The target is cytokinin riboside 5'-monophosphate phosphoribohydrolase from Polarella glacialis.

Target sequence: MGVLSCCVYLGSSLGTSPEFAEAADAFGSLLAKHKVRVIYGGASSGCMGRLADAALGAGGDVVGVFPGGSLPAEILHQGLTESISVASMHERKEKMYELSGMFVAMPGGIGTWEEIFEIITWKKLGRHNKPVVIMNLNGYYDPILEQCRRSEEDNFMPPRDELFRVVTAVDQMEAILKG

Starting minibinder sequence: SEEFEELEKEFEEEFTEEQKEKIEKILSRLMKGAEKYFKEYKLSDEEQEEQTIKTMKRVFSKVKNQ

This is the structural model for those sequences.
């Protein structure tokens, strides 16, 4: 049986390359096509908004998890299937984890990195065995992956393959979604 | 199609002007997302209409329940 829900961490801006926004469009559509529920941070802007618009437009379910009271209404996506308000950033990450069968980081900033590394850390510690994927579009994550390689060499990290997979294009996700 | 005609009638008759404006804003975003999906997966005109109808029904229901 395939994955039923996917948490996606990604930027609330578009970035400078059209490839990032185009990948958000494509991944949102792909998730909806395979009836995989999208779990994300709920923003309406940037790649986050593009992912949600694409999934919803393709008939998919999209759940936004918001840090309660801290986001203005114009930032919150108004077309989501479900919106869940939580009291803190800690509860937001916990709720997103609880709702999701897998986790994907697309290009984004420090918040995206923090979120994906928390989930990777939880997997390393045995808290879950859910798939974790880094989508290295246009080499965006090459510096982080190089740090991982050095960390493996110096025995600060187990083999990367035990913790997460790396893809370089959205279409590579289809096999992973199918399980 | 008959379902489109019924949805157009529902839009005109069952929503306030404020609700109509909200529906139009949400649908504008979602149909842009749908257009790329339709092209990428090469949906037939019939499949596109079916998906569009489902999206409209979902948005109408969401706005009615607010």
């Amino acid at each position: 049986m395939g994955v039923l829900s996917c948490c996606v961490y990604l930027g609330s801006s578009l970035g400078t390359s059209p490839e990032f926004a185009e990948a958000a469009d494509a991944f949102g559509s792909l998730l909806a096509k395979h009836k995989v529920r999208v779990i994300y941070g709920g923003a309406s802007s940037g790649c986050m908004g593009r992912l949600a618009d694409a999934a919803l437009g393709a008939g998919g379910d999209v759940v936004g998890v918001f840090p309660g009271g801290s986001l203005p209404a114009e930032i919150l996506h108004q077309g989501l299937t479900e919106s869940i308000s939580v009291a803190s950033m800690h509860e937001r990450k916990e709720k997103m984890y609880e709702l999701s069968g897998m986790f994907v980081a697309m290009p984004g900033g420090i918040g995206t990195w923090e979120e994906i590394f928390e989930i990777i850390t939880w997997k390393k510690l045995g808290r879950h065995n859910k798939p974790v994927v880094i989508m290295n579009l246009n080499g965006y994550y090459d510096p982080i992956l190089e740090q991982c390689r050095r960390s493996e060499e110096d025995n600060f990290m187990p083999p990367r393959d035990e913790l997460f997979r790396v893809v370089t294009a959205v279409d590579q996700m289809e096999a992973i979604l199918k399980g | 199609s008959e379902e489109f005609e019924e949805l157009e009638k529902e839009f005109e008759e069952e929503f306030t002007e404020e609700q109509k404006e909200k529906i139009e804003k949400i649908l504008s975003r979602l149909m842009k997302g749908a257009e790329k999906y339709f092209k990428e997966y090469k949906l037939s005109d019939e499949e596109q209409e079916e998906q569009t109808i489902k999206t409209m029904k979902r948005v109408f229901s969401k706005v009615k329940n607010q």

All structures and outcomes described here are computed predictions, and none has been tested experimentally.

## Design 1: L30→F/A34→E

In the starting binder, L30 and A34 of helix 2 rest against target L56 and G57, respectively. With L30→F/A34→E the modelled interface deteriorates sharply, and the binder has no reliable placement. A bulkier ring or a carboxylate probably fits poorly against this close, uncharged patch, although their effects cannot be separated.

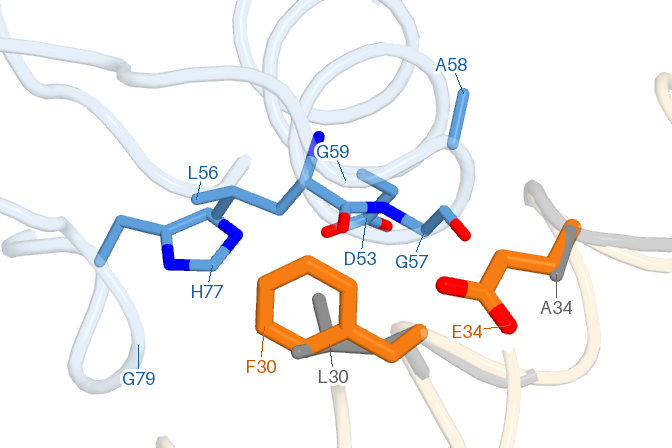
L30→F/A34→E overlaid on the earlier pose, with old side chains gray, new ones orange and target residues, including L56 and G57, blue. In every panel, a dashed line is a polar contact in that particular model; some don't hold up in repeat predictions, and the text doesn't count them.

## Design 2: R29→H/R58→V

Binder R29 forms a salt bridge with target D53 and a hydrogen bond to the backbone of target S44, while binder R58 bonds to the target backbone at L56 and G60. R29→H/R58→V is far inferior to the start by the score. No dependable pose emerges, plausibly because the shorter side chains cannot reach these polar partners.

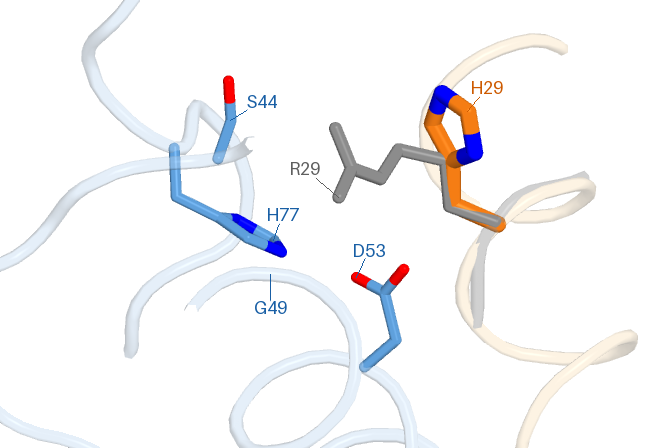
R29→H overlaid on the earlier pose, near target S44 and D53.

## Design 3: R58→L/K62→N

R58→L/K62→N replaces two backbone-binding residues of helix 3: the arginine, and a lysine that lies against target G79 and bonds to target L80. The modelled interface deteriorates greatly, leaving the binder's position uncertain. A leucine side chain donates no hydrogen bonds, and asparagine may be too short to substitute for lysine.

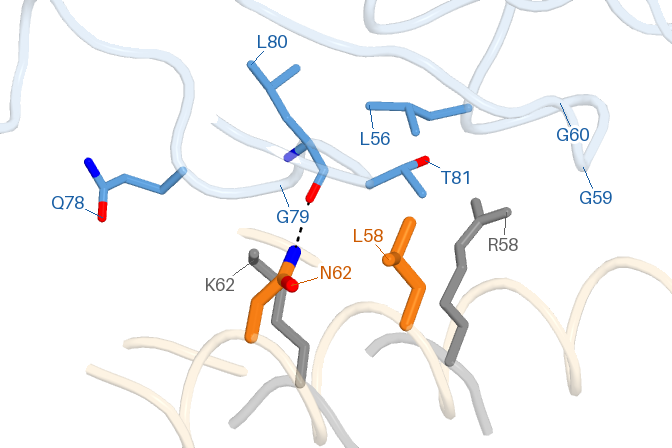
R58→L/K62→N with target L56, G60, G79 and L80.

## Design 4: G33→I/R58→L

Binder G33 only grazes target D53 and A54, and G33→I/R58→L enlarges it while again removing the arginine that bonds to target L56 and G60. By the score, this design falls far below the start. No pose is trustworthy; isoleucine may crowd the target helix, but losing the arginine could be sufficient.

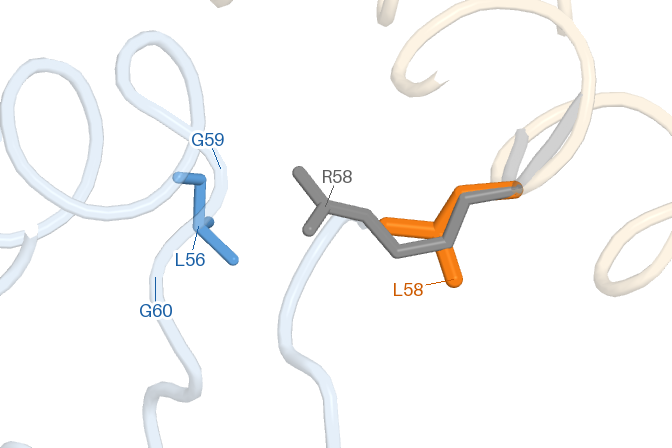
R58→L overlaid on the earlier pose, near target L56, G59 and G60.

## Design 5: R29→E/Y41→K

R29→E/Y41→K alters the binder's partner for target D53 and the tyrosine that leans on target K33. A large deterioration of the modelled interface follows, with no settled pose. Each change would bring like charges together, so repulsion is a reasonable explanation at either site.

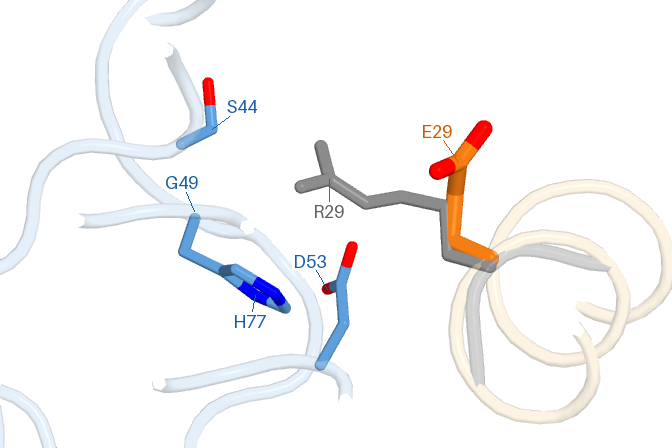
R29→E overlaid on the earlier pose, near target S44 and D53.

## Design 6: R58→Q

The single change R58→Q isolates the arginine that bonds to the target backbone at L56 and G60. The design is far inferior by the score and cannot be placed reliably. Glutamine can also donate hydrogen bonds, which suggests that arginine's reach or charge matters.

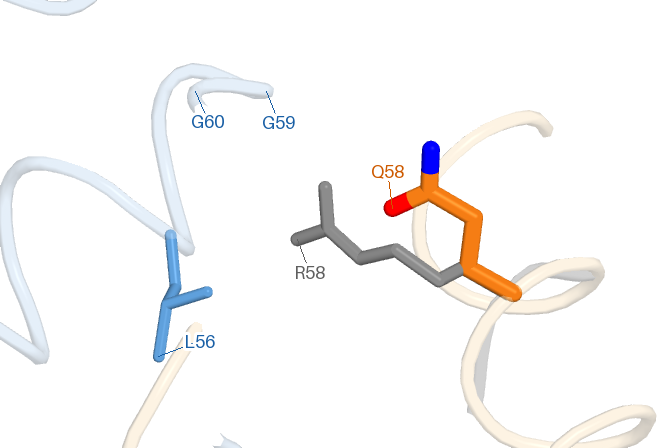
R58→Q overlaid on the earlier pose, near target L56, G59 and G60.

## Design 7: L30→K/Y37→H

Binder L30 contacts target L56, and binder Y37 lies across target S29 and A58. Under L30→K/Y37→H the modelled interface deteriorates severely, so the start remains the running best. No convincing pose is found, perhaps because lysine brings charge into a hydrophobic contact or because histidine covers less surface.

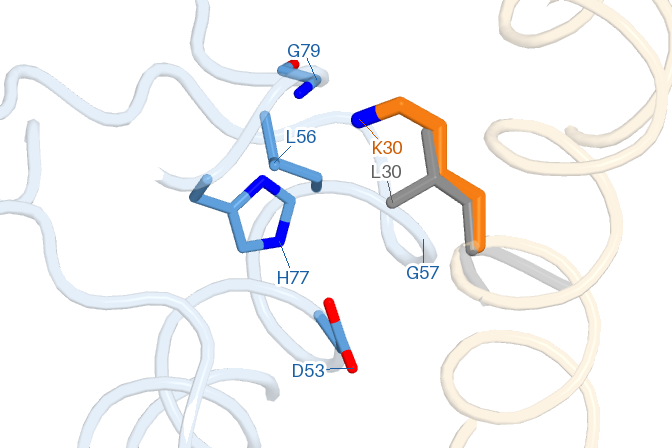
L30→K overlaid on the earlier pose, near target D53, L56 and G57.

## Design 8: Q51→N/F60→Y

In helix 3, binder Q51 touches target A58, whereas binder F60 has no persistent target contact. Q51→N/F60→Y is far superior by the score and becomes the running best. Binder N51 hydrogen-bonds to the backbone of target G57, and binder R58 gains a bond to target T81. Since the new tyrosine also lacks a steady contact, the shorter amide is the likelier cause, though it is not tested alone.

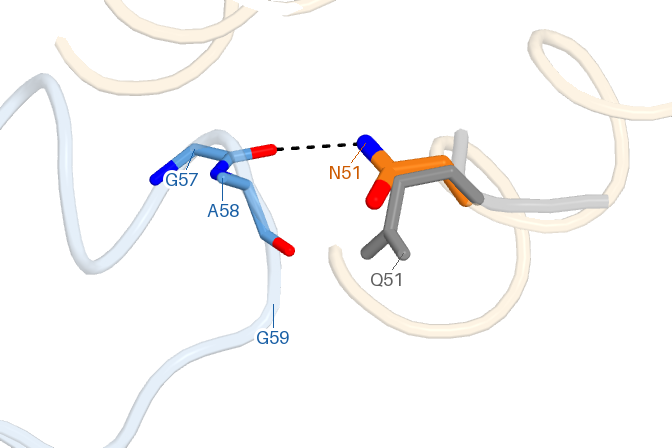
Q51→N with target G57, A58 and G59.

## Design 9: G33→N

G33→N adds an amide where the binder's glycine skims target D53 and A54. Relative to design 8, the modelled interface deteriorates markedly. The asparagine presses on both residues and binder N51 gains a bond to the backbone of target G59, but binder K36, Y37 and R58 lose contacts with target D25, S29 and T81, respectively. The side chain may be too large for the gap.

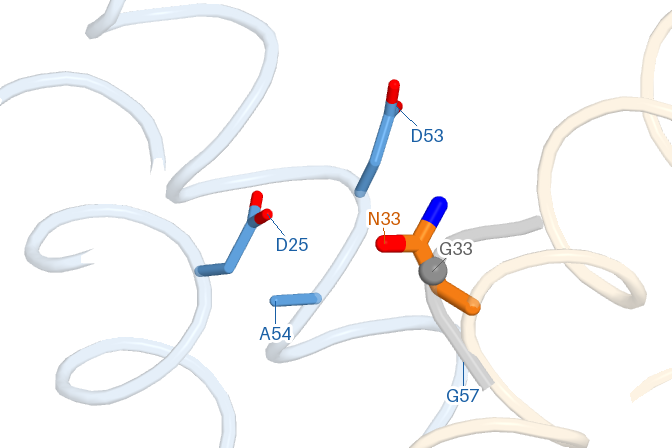
G33→N with target D25, D53, A54 and G57.

## Design 10: I26→H/K62→V

I26→H/K62→V affects contacts with one target loop, where the isoleucine meets Q78 and the lysine engages G79 and L80. The result is far inferior by the score, with no credible pose. Valine cannot reproduce the lysine's hydrogen bond, and histidine may pack less well than isoleucine; either could be responsible.

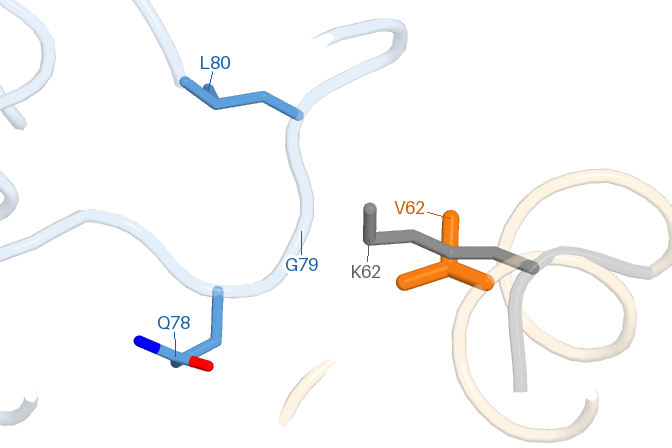
K62→V with target Q78, G79 and L80.

## Design 11: G33→S

G33→S places a small hydroxyl side chain at the binder glycine that brushes target D53 and A54. The modelled interface improves over design 8, and the change is carried forward. The serine settles against target D53, and binder K54 now reaches target G59. The contacts lost in design 9 disappear here too, so they do not explain the opposite outcomes. More likely, serine fits a space that asparagine overfills.

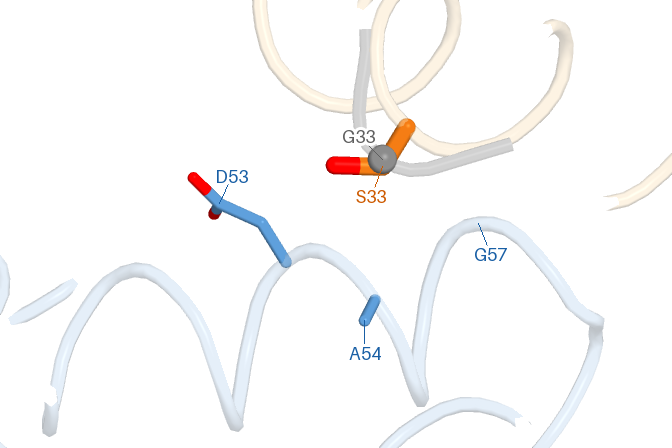
G33→S with target D53, A54 and G57.

## Design 12: K22→N/N51→S

Binder K22 lightly touches target Q78, and binder N51 bonds to the backbone of target G57. Against design 11, K22→N/N51→S is far inferior by the score. Binder N22 has no stable contact and S51 scarcely reaches the target, while K54 loses its packing and R58 trades backbone bonds at target G59 and G60 for one at G79. Serine may be too short to hold helix 3 in place, although the other change could contribute.

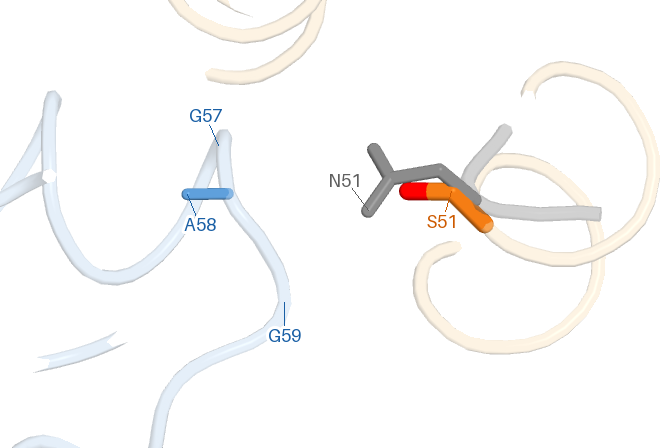
N51→S with target G57, A58 and G59.

## Design 13: K25→E/T55→V

K25→E/T55→V replaces a binder lysine with no regular target contact and a threonine that only skirts target L56. The modelled interface improves, making this the running best. Binder V55 sits against target G57 and binder N51 gains packing on target A58, while the glutamate stays unengaged. Exchanging a hydroxyl for a methyl probably suits the flat glycine surface, though an effect of the charge reversal cannot be excluded.

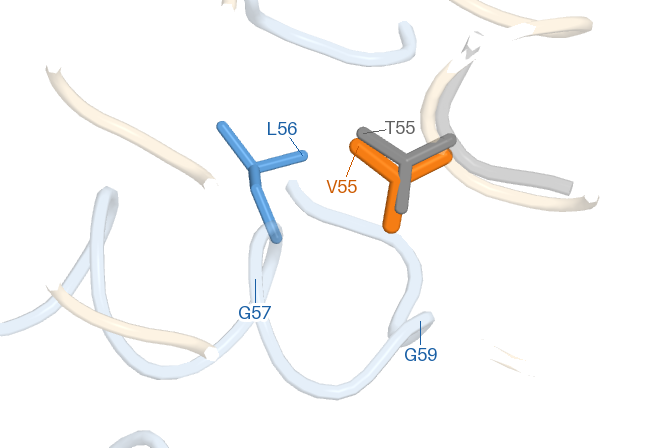
T55→V with target L56, G57 and G59.

## Design 14: R29→E/A34→Y

R29→E/A34→Y reverses the charge facing target D53 and enlarges the alanine resting on target G57. By the score, the design is greatly inferior to the running best, and its placement is unresolved. Repulsion and steric crowding are both plausible, consistent with designs 5 and 1.

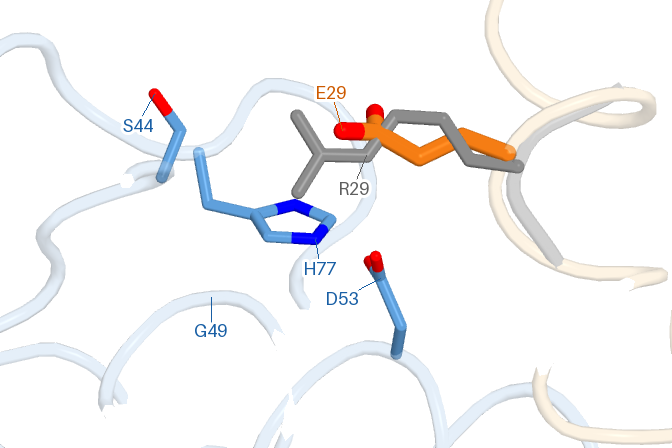
R29→E overlaid on the earlier pose, with target S44, G49, D53 and H77.

## Design 15: E24→M

E24→M changes a helix 2 residue that makes no lasting contact with the target. The modelled interface is essentially unchanged, and design 13 remains the running best. Methionine finds no steady partner either, suggesting that this position matters little to the interface.

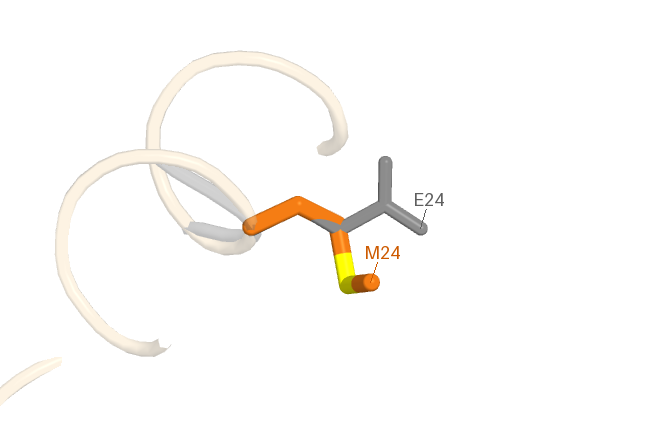
E24→M, with no target residue near enough to draw.

## Design 16: Y37→F/R58→Y

In the running best, binder Y37 touches target A58, while binder R58 bonds to the backbone of target G59 and G60 and forms a salt bridge with target D61. With Y37→F/R58→Y the modelled interface deteriorates steeply. The phenylalanine keeps its contact, and the new tyrosine lies against target L56, G79 and T81, bonding to the backbone from G79 to T81. Binder K22 and K62, however, lose hold of target Q78. The new contacts apparently cannot replace the arginine's, although the missing hydroxyl at binder position 37 may also matter.

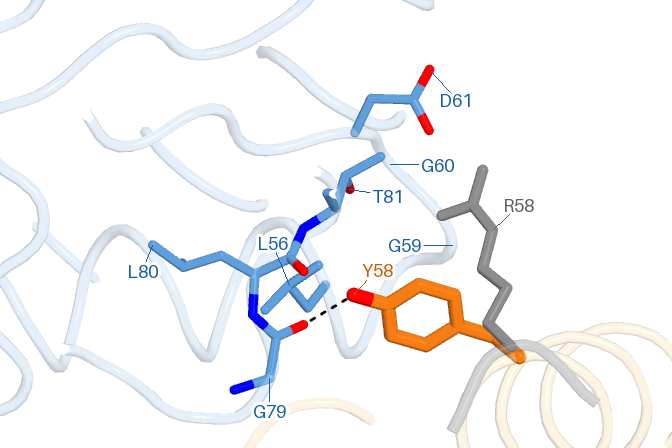
R58→Y with target L56, D61, G79, L80 and T81.

## The final design and the target's preferences

The best design overall is design 13, which carries K25→E/G33→S/Q51→N/T55→V/F60→Y. It is far superior to the start by the score, and its interface is predicted with confidence.

Final sequence: SEEFEELEKEFEEEFTEEQKEKIEEILSRLMKSAEKYFKEYKLSDEEQEENTIKVMKRVYSKVKNQ

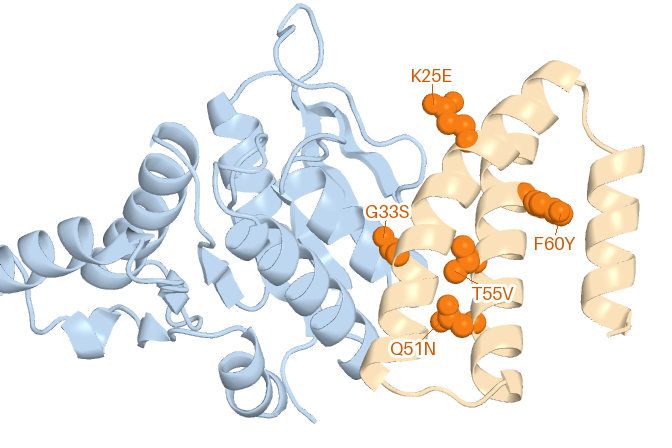
The final complex, with the target pale blue, the binder pale orange and side chains that differ from the start as orange spheres.

The predictions favor a binder whose helices 2 and 3 fit closely over target D53 to A58 and hydrogen-bond to the neighbouring loops. At the centre they favor modest side chains: leucine at binder position 30, serine at 33, alanine at 34 and probably valine at 55, with asparagine at 51 reaching the target backbone.

Around this centre, the preferred residues are long and basic. Binder R58, the most directly supported, engages target G59 to D61, binder R29 pairs with target D53, and binder K62 reaches target L80. Binder I26, Y37 and Y41 add peripheral packing, though they are only ever changed alongside other residues. The predictions disfavor replacing either arginine, adding bulk or charge at binder positions 30 and 34, enlarging position 33 to asparagine or isoleucine, and shortening position 51 to serine, with the caveat that much of this evidence comes from paired changes.